# Side chains at the interface of a minibinder and a DUF5655 protein

The surface covered by the binder was made mostly of loops, along with parts of several strands, on a DUF5655 domain-containing protein from Hyphomicrobiales. The binder was an 81-residue miniprotein that met this surface with two helices. All structures and binding outcomes here were predicted by computation, and none was measured.

Target sequence: MLDFAVPTRAAAKRPKPFDWQRPTQYDDCQKAAFHRAASNRLKLLAAQLDWPKADFDLRSNKAGIAVSGEIALHHERVYISVSQSCMGAQSGILIRTCKGRRDYTGGRNHFAALTLLDDPPALAERVTAVMAGG

Starting binder sequence: SDEALVEFLEMSFLNFEASIQSAANSIIDDLRDNGLDEAADEFEAAIERIARRLERRFMRFMRRLKRRFRRRSGGSGGSSS

The two are predicted to dock like this:
Amino acid sequence: MLDFAVPTRAAAKRPKPFDWQRPTQYDDCQKAAFHRAASNRLKLLAAQLDWPKADFDLRSNKAGIAVSGEIALHHERVYISVSQSCMGAQSGILIRTCKGRRDYTGGRNHFAALTLLDDPPALAERVTAVMAGG
Amino acid sequence: SDEALVEFLEMSFLNFEASIQSAANSIIDDLRDNGLDEAADEFEAAIERIARRLERRFMRFMRRLKRRFRRRSGGSGGSSS
Repeated sequence: MLDFAVPTRAAAKRPKPFDWQRPTQYDDCQKAAFHRAASNRLKLLAAQLDWPKADFDLRSNKAGIAVSGEIALHHERVYISVSQSCMGAQSGILIRTCKGRRDYTGGRNHFAALTLLDDPPALAERVTAVMAGG
Repeated sequence: SDEALVEFLEMSFLNFEASIQSAANSIIDDLRDNGLDEAADEFEAAIERIARRLERRFMRFMRRLKRRFRRRSGGSGGSSS
């Protein structure tokens, strides 16, 4: 019984949860921590999607529209952006299809909760669904 | 319904913000590609200031609208200070 192989969906350990809602507006240390954590999570996402480093750009913009700034992953077929949204943490991940690594006007916007960053397999499934039209 | 309209307005604002950021990112990329990093930083700061003002106005509008909707659904039976 204990010796039979059981397929598992995820082989890699999930990162420890990060406090994505801790305010960044007046705390440079927390803002830097937010950017490091978001960058780390987007690299984990790329690894989960089996994307070589040559296939995406990872960009950090501390002065963006959101008070947190923006951390973005640019792939040829999908654009993913992370920020502290004014509508709350439930919409802090933006995902949309695109037509190239410089295409910022691409497809329909899809929003996901920031906490999904702490679950790279689930985030990868969400990104794959968006790319498949869902 | 009042709830559906609120959700529509909030989603519409999120899409609007994403569109502004997208346009700004395209301009910023062009400026940096041409070695104009200081201009890119200035443009980014200007967009940030404008977006922050717009965000505050939208959130104020949404608070007033939600209060109005609570009055409509609560009728004369409600009490508030």

The binder's first helix ran from a largely nonpolar patch at target Cys86, Met87 and Phe111, past the loop bearing Ile65, to a polar region around Glu70, Arg102 and Tyr104. Its second helix lay along that same loop and reached Cys86 and Met87. In each round, a script made one or two swaps in the best binder so far, called the reference, and the result was compared with that reference.

## The Ile65 loop and its polar neighbours

Round 1 tested p.Glu17Gln, and the bottom line was improved predicted binding. In the first helix, binder Glu17 had only grazed target Ile65 and Cys86, whereas Gln17 packed against Ile65. A neutral amide is easier to bury beside a hydrocarbon side chain than a carboxylate, which may explain the gain. Contacts shifted elsewhere too: binder Glu48 met target Ala63, and binder Arg52 hydrogen-bonded to the backbone of target Gly64, while a few others lapsed. Gln17 was carried forward.

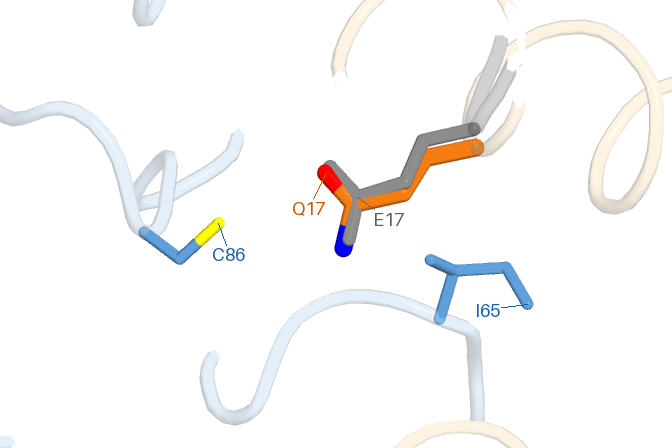
The p.Glu17Gln swap near target Ile65 and Cys86, with the old side chain gray, the new one orange and target residues blue. Each close-up shows one of several predicted models, with close polar atoms joined by dashes; the discussion ignores those that don't recur across predictions.

In round 2, the p.Ile20Trp change decreased the binder's predicted affinity. Both side chains rested on target Ile65, so the large indole found no new partner. Farther along the helix, binder Asp29 lost its salt bridge to target Arg102 and its packing against Arg102 and Tyr104. The added bulk may have shifted how the helix sat. Ile20 stayed.

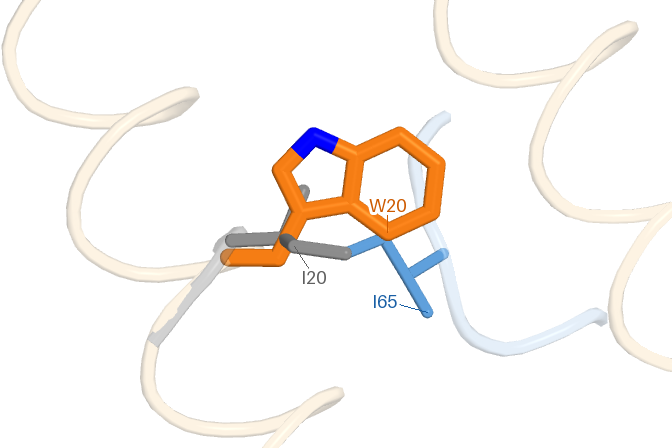
The p.Ile20Trp swap beside target Ile65.

Round 3 paired p.Asn25Lys with p.Ile47Leu, a combination worth a look because it impaired modelled binding. Binder Lys25 replaced asparagine's hydrogen bond to target Glu70 with a salt bridge and also bonded to target Tyr79. However, binder Leu47 lost isoleucine's faint contact with target Ile65, and binder Gln21 traded its bond to the Ile65 backbone for one to Glu70. Neither swap could be blamed alone, and both were dropped.

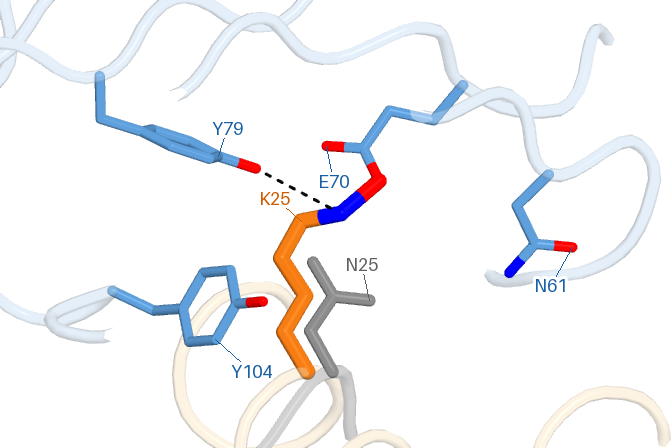
The p.Asn25Lys swap among target Asn61, Glu70, Tyr79 and Tyr104.

The bottom line on round 4, p.Glu44Leu with p.Glu55Ile, was essentially unchanged predicted binding. In the second helix, Leu44 gave up a hydrogen bond to target Asn61 and packed against Asn61, Ala63 and Gly64. Binder Ile55 touched target Cys86, as glutamate had. Binder Arg52 meanwhile let go of the loop, and new hydrogen bonds formed from the first helix, so gains and losses may have cancelled. The reference stood.

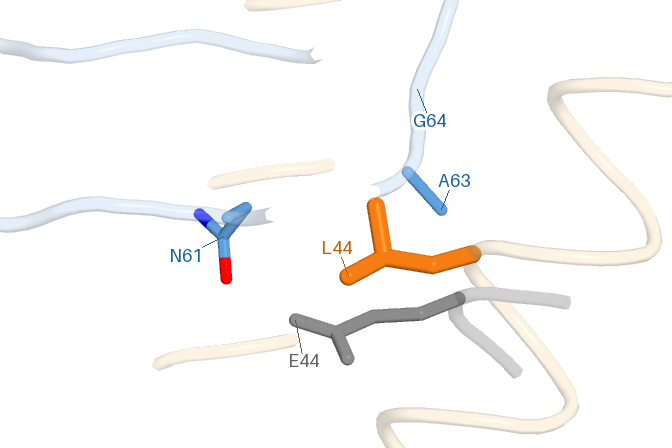
The p.Glu44Leu swap next to target Asn61, Ala63 and Gly64.

In round 5, the p.Glu44Asn change increased computed affinity. Asparagine kept the hydrogen bond to target Asn61 with a shorter, uncharged side chain, and binder Ile47 and Glu48 both came to rest on target Gly64. The shorter link plausibly let the second helix settle against the loop, where glycine leaves room for a close approach. Asn44 joined Gln17 in the reference.

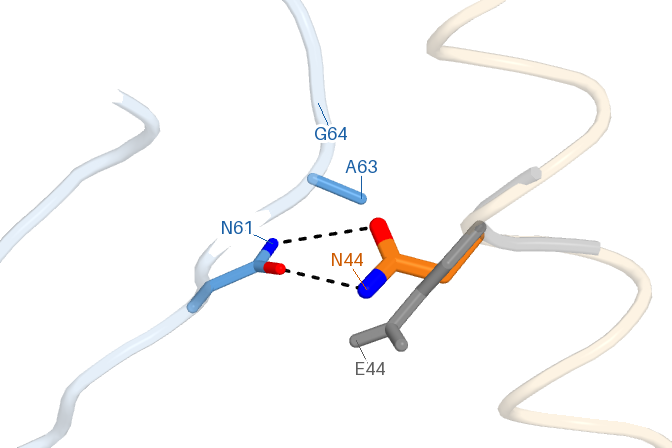
The p.Glu44Asn swap with target Asn61, Ala63 and Gly64.

Round 6 combined p.Glu10Gln with p.Gln17Glu and deserved a look because it weakened predicted binding. Binder residue 10 still lay on target Met87, and residue 17 on target Ile65. Yet the contacts gained in round 1, from binder Glu48 to target Ala63 and from binder Arg52 to target Gly64, disappeared. That fitted a preference for glutamine at 17, although the swap at 10 could have contributed. Neither was kept.

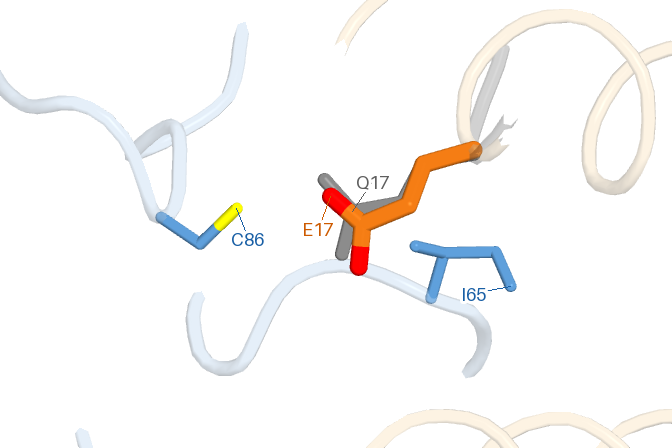
The p.Gln17Glu swap near target Ile65 and Cys86.

## The Cys86–Met87 patch and the loop beside it

For round 7, p.Phe13Met, the bottom line was poorer predicted binding. The ring of binder Phe13 had packed on target Cys86, but methionine made no stable contact with the target, and binder Ile47 slipped off target Gly64. A broad, rigid ring probably filled this spot better than a flexible chain. Phe13 was retained.

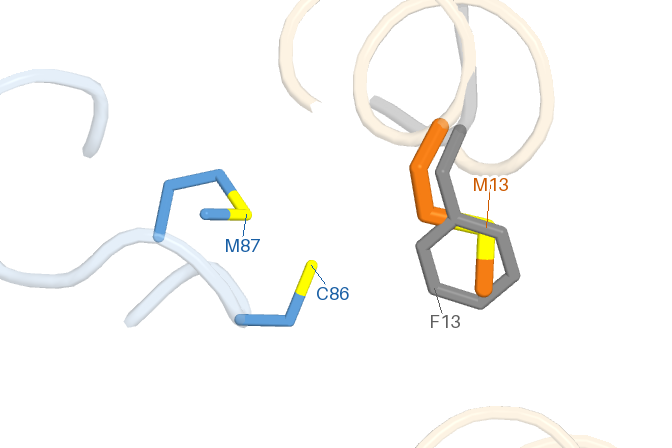
The p.Phe13Met swap beside target Cys86 and Met87.

In round 8, p.Arg52Leu and p.Phe58Pro together left modelled affinity about where it was. Binder Leu52 could not reproduce arginine's hydrogen bonds to the backbone of target Gly64 and Ile65, though it packed on target Gln25 and Val67. Binder Pro58, a residue that usually disturbs helices, only brushed target Met87, where phenylalanine had packed. New contacts, including a salt bridge from binder Glu48 to target Lys31, may have compensated. The pair was not adopted.

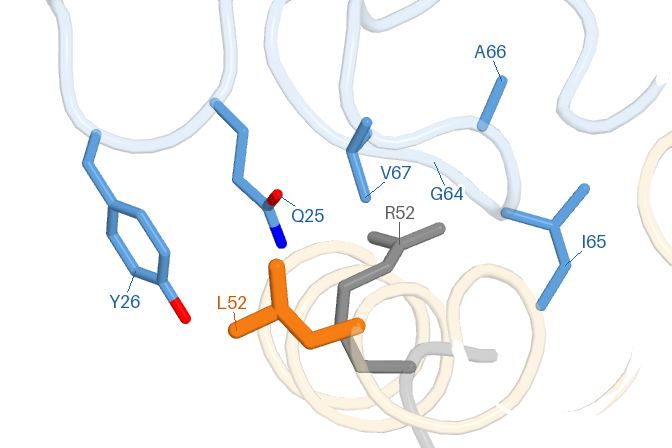
The p.Arg52Leu swap near target Gln25 and the loop from Gly64 to Val67.

Round 9, p.Ile20Val with p.Asn25Ile, merited a look because it severely impaired predicted binding. The binder could no longer be placed on the target with confidence, so no new contacts could be read. Valine shortened the side chain that had rested on target Ile65, and isoleucine removed the amide that had bonded to target Glu70. Either change, or both, might have been responsible, and both were discarded.

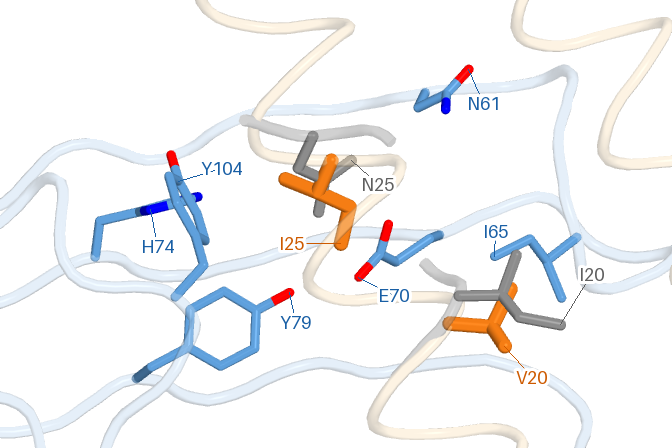
The p.Ile20Val and p.Asn25Ile swaps, with target residues including Ile65, Glu70, Tyr79 and Tyr104.

Round 10 came down to poorer computed binding for p.Glu10Asp. Aspartate kept the charge, was one methylene shorter, and still packed on target Met87. The contacts did not explain the decline, and binder Glu10 stayed.

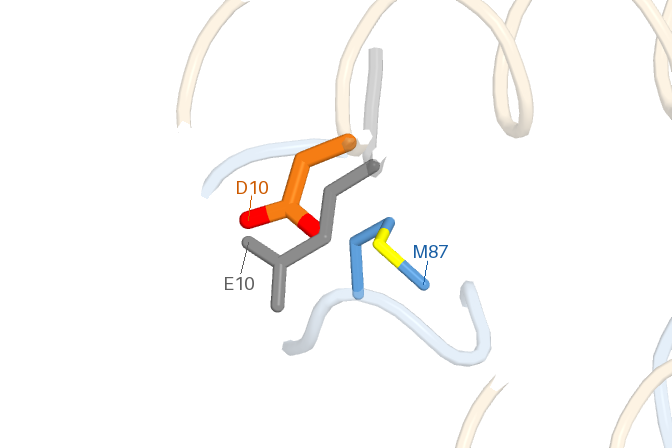
The p.Glu10Asp swap beside target Met87.

In round 11, the p.Arg52Tyr change lowered predicted affinity. Tyrosine leaned on target Gln25, giving up the bonds to the loop backbone and the packing on target Val67. Leucine had lost those bonds in round 8 without a net penalty, albeit with a second swap present. The stiff ring or the missing Val67 contact may therefore have mattered as well. The reference kept Arg52.

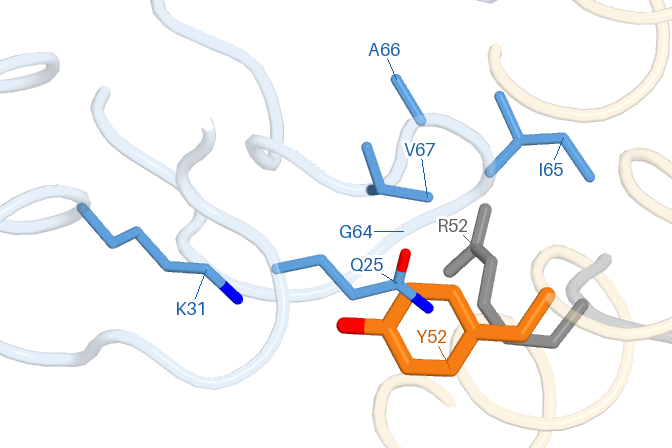
The p.Arg52Tyr swap with target Gln25, Lys31 and the loop from Gly64 to Val67.

Round 12 brought p.Arg52Lys and p.Glu55Asp, worth examining because they improved modelled binding. Binder Lys52 left the loop and barely reached target Gln25, while Asp55 added target Val67 to its contact with Cys86. Binder Gln17 bonded to the backbone of target Ile65, binder Asn25 to target Tyr79, and binder Glu48 formed a salt bridge with target Lys31. The benefit may have come from this wider resettling and could not be assigned to either swap. Both entered the reference.

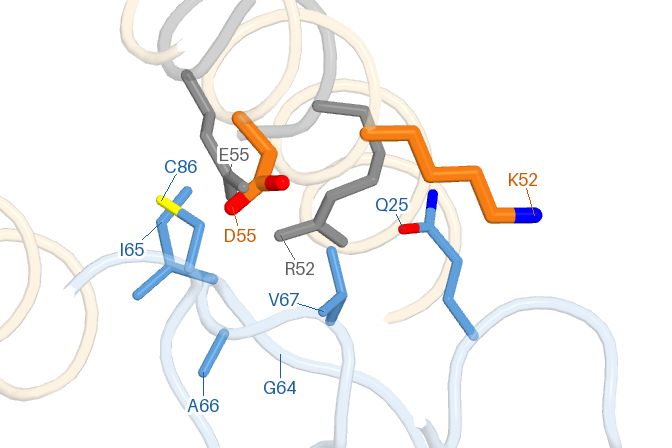
The p.Arg52Lys and p.Glu55Asp swaps near target Gln25, Ile65, Val67 and Cys86.

## The charged edges at Arg102 and Lys31

The bottom line on round 13, p.Asp29Thr, was much poorer predicted binding. Threonine preserved the hydrogen bond to target Tyr104 but lost aspartate's packing against Tyr104 and Arg102. Distant contacts with target Ile65 and Val67 also vanished. A negative charge beside Arg102 probably helped position the whole binder, although the reference showed no salt bridge from this residue. Asp29 remained.

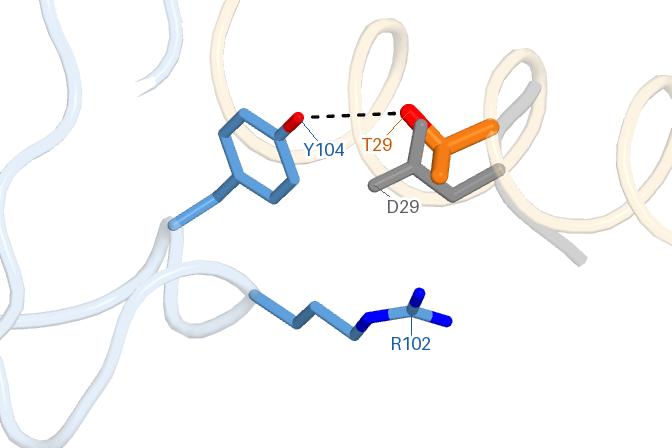
The p.Asp29Thr swap beside target Arg102 and Tyr104.

In round 14, the p.Glu48Lys change sharply decreased computed affinity. The salt bridge to target Lys31 gave way to two positive charges in close proximity. Binder Lys48 did bond to the backbone of target Gly64 and Ala66 and pack on Ile65, but binder Gln17 lost its hold on Ile65. Repulsion and a disturbed fit at the loop apparently outweighed the added contacts. Glu48 stayed.

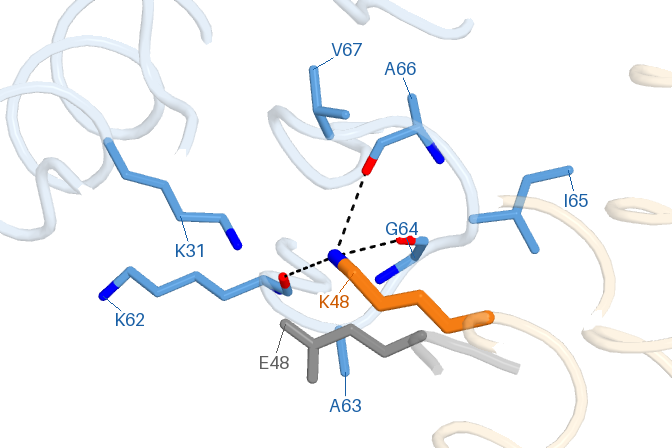
The p.Glu48Lys swap with target Lys31 and the loop from Lys62 to Val67.

## Around Ile65, Glu70 and Phe111

Round 15 joined p.Ala51Gly to p.Lys52Arg and was worth a look because it strengthened predicted binding. Binder Gly51 only skimmed target Ile65, where alanine had packed. The restored Arg52 bonded to the Ile65 backbone and lay on target Val67, while binder Gln17 lost its own bond to that backbone. Removing the methyl may have made room for the loop, despite glycine's usual cost in a helix, but neither swap was tested alone. Both were carried forward.

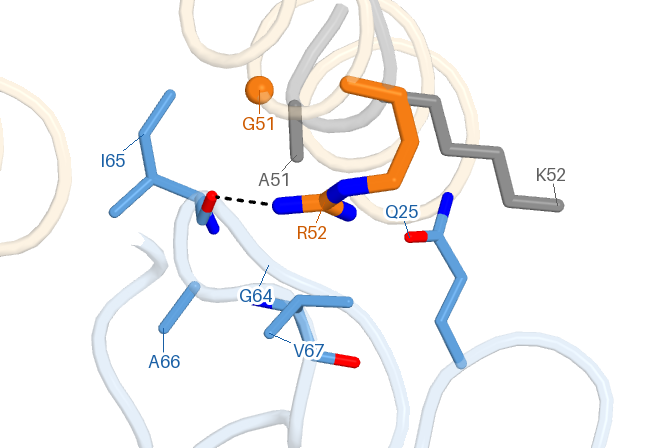
The p.Ala51Gly and p.Lys52Arg swaps near target Gln25 and the loop from Gly64 to Val67.

For round 16, p.Ile47Phe, the upshot was poorer modelled binding. Binder Ile47 had packed on both Gly64 and Ile65 of the target, while phenylalanine kept only Ile65. Binder Gln21 also stopped packing on target Glu70. The ring seemed to fit the loop less well than isoleucine's compact branch, and it was rejected.

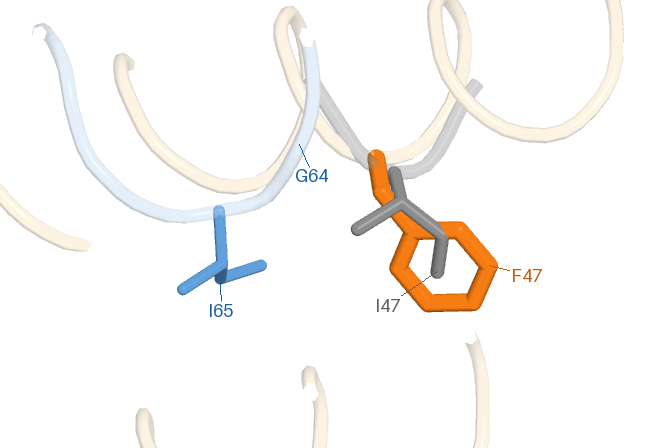
The p.Ile47Phe swap against target Gly64 and Ile65.

In round 17, the p.Leu14Arg change did not appreciably alter predicted affinity. Leucine had packed on target Met87 and Phe111. Arginine kept Phe111, left Met87, and hydrogen-bonded to the side chain and backbone of target Ser91. Its hydrocarbon stem may have stood in for leucine while its charged tip found polar partners. The reference kept Leu14.

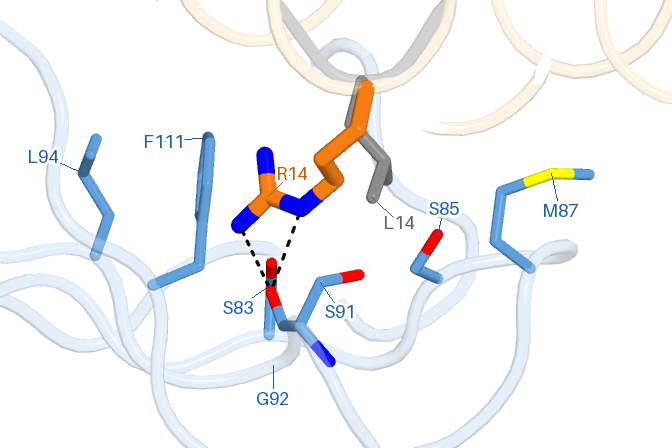
The p.Leu14Arg swap among target residues including Met87, Ser91 and Phe111.

Round 18, p.Gln17Met with p.Asn25Tyr, repaid a look because it impaired computed binding. Binder Met17 packed on target Ile65, as glutamine had. Binder Tyr25 kept a hydrogen bond to target Glu70, exchanged the one to Tyr79 for one to Asn61, and spread onto Arg59. However, binder Glu48 lost its salt bridge to target Lys31. Wider contact did not guarantee a better prediction, though the cost could not be traced to one swap. Both were dropped.

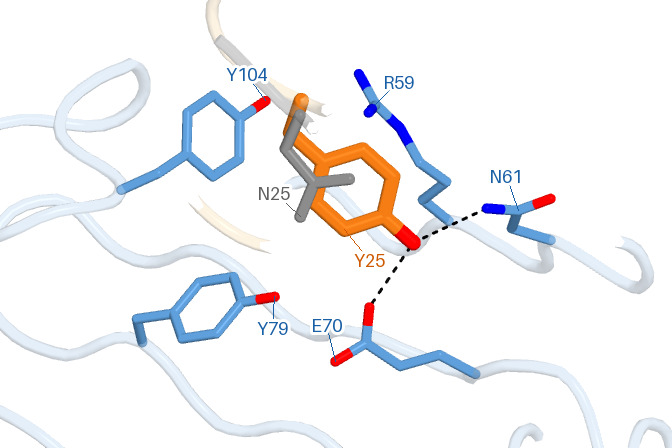
The p.Asn25Tyr swap among target Arg59, Asn61, Glu70, Tyr79 and Tyr104.

The bottom line on round 19, p.Leu14Ile, was no real change in predicted binding. Like arginine, isoleucine kept target Phe111 and traded Met87 for Ser91, though without hydrogen bonds. This suggested a tolerant position, with Phe111 the partner common to all three side chains. Leu14 stayed.

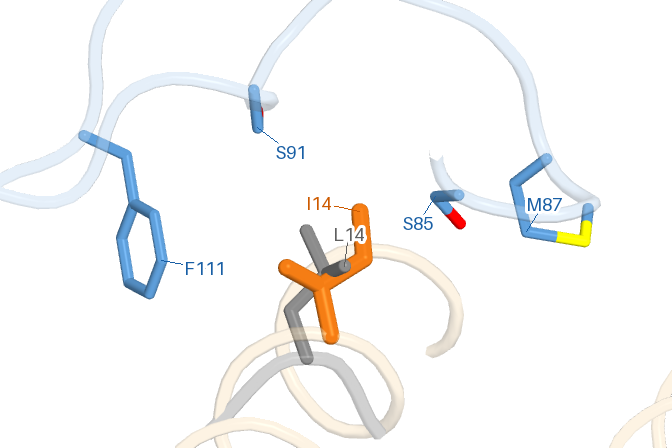
The p.Leu14Ile swap near target Ser85, Met87, Ser91 and Phe111.

## The whole interface

The best design was the reference from round 15. It carried p.Glu17Gln, p.Glu44Asn, p.Ala51Gly and p.Glu55Asp, with position 52 back at its original arginine. Its interface was modelled with confidence, and its predicted binding was far better than that of the starting design.

Final binder sequence: SDEALVEFLEMSFLNFQASIQSAANSIIDDLRDNGLDEAADEFNAAIERIGRRLDRRFMRFMRRLKRRFRRRSGGSGGSSS

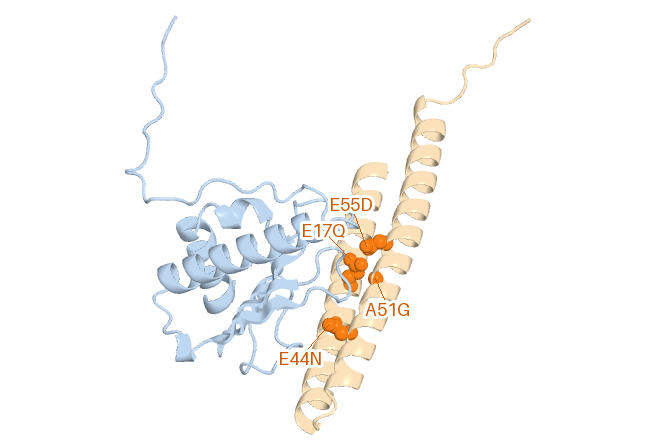
The final complex, with the target pale blue, the binder pale orange and side chains that differ from the start shown as orange spheres.

At the target's Ile65 loop, the predictions favored a close fit of modestly sized side chains: Gln17, Ile20 and Ile47 on the binder, with Gln21 bonding to the loop backbone and Asn44 to target Asn61. Binder Gly51, Arg52 and Asp55 completed this region, though their gains came only in paired swaps. Aromatic replacements at binder positions 20, 47 and 52 were all disfavored.

On the nonpolar patch, the models preferred binder Phe13 to methionine and Glu10 to aspartate, both lying on target Met87 in the final design. Binder position 14 accepted leucine, isoleucine or arginine against target Phe111.

At the polar edges, the predictions favored acids facing the target's bases: binder Asp29 by Arg102 and Tyr104, and binder Glu48 by Lys31. They also supported keeping the small amide of binder Asn25 between target Glu70 and Tyr79, although its replacements were tested only in pairs. The changes they weighed against most heavily were replacing the acid at binder position 29, putting a positive charge at 48, and combining valine at 20 with isoleucine at 25.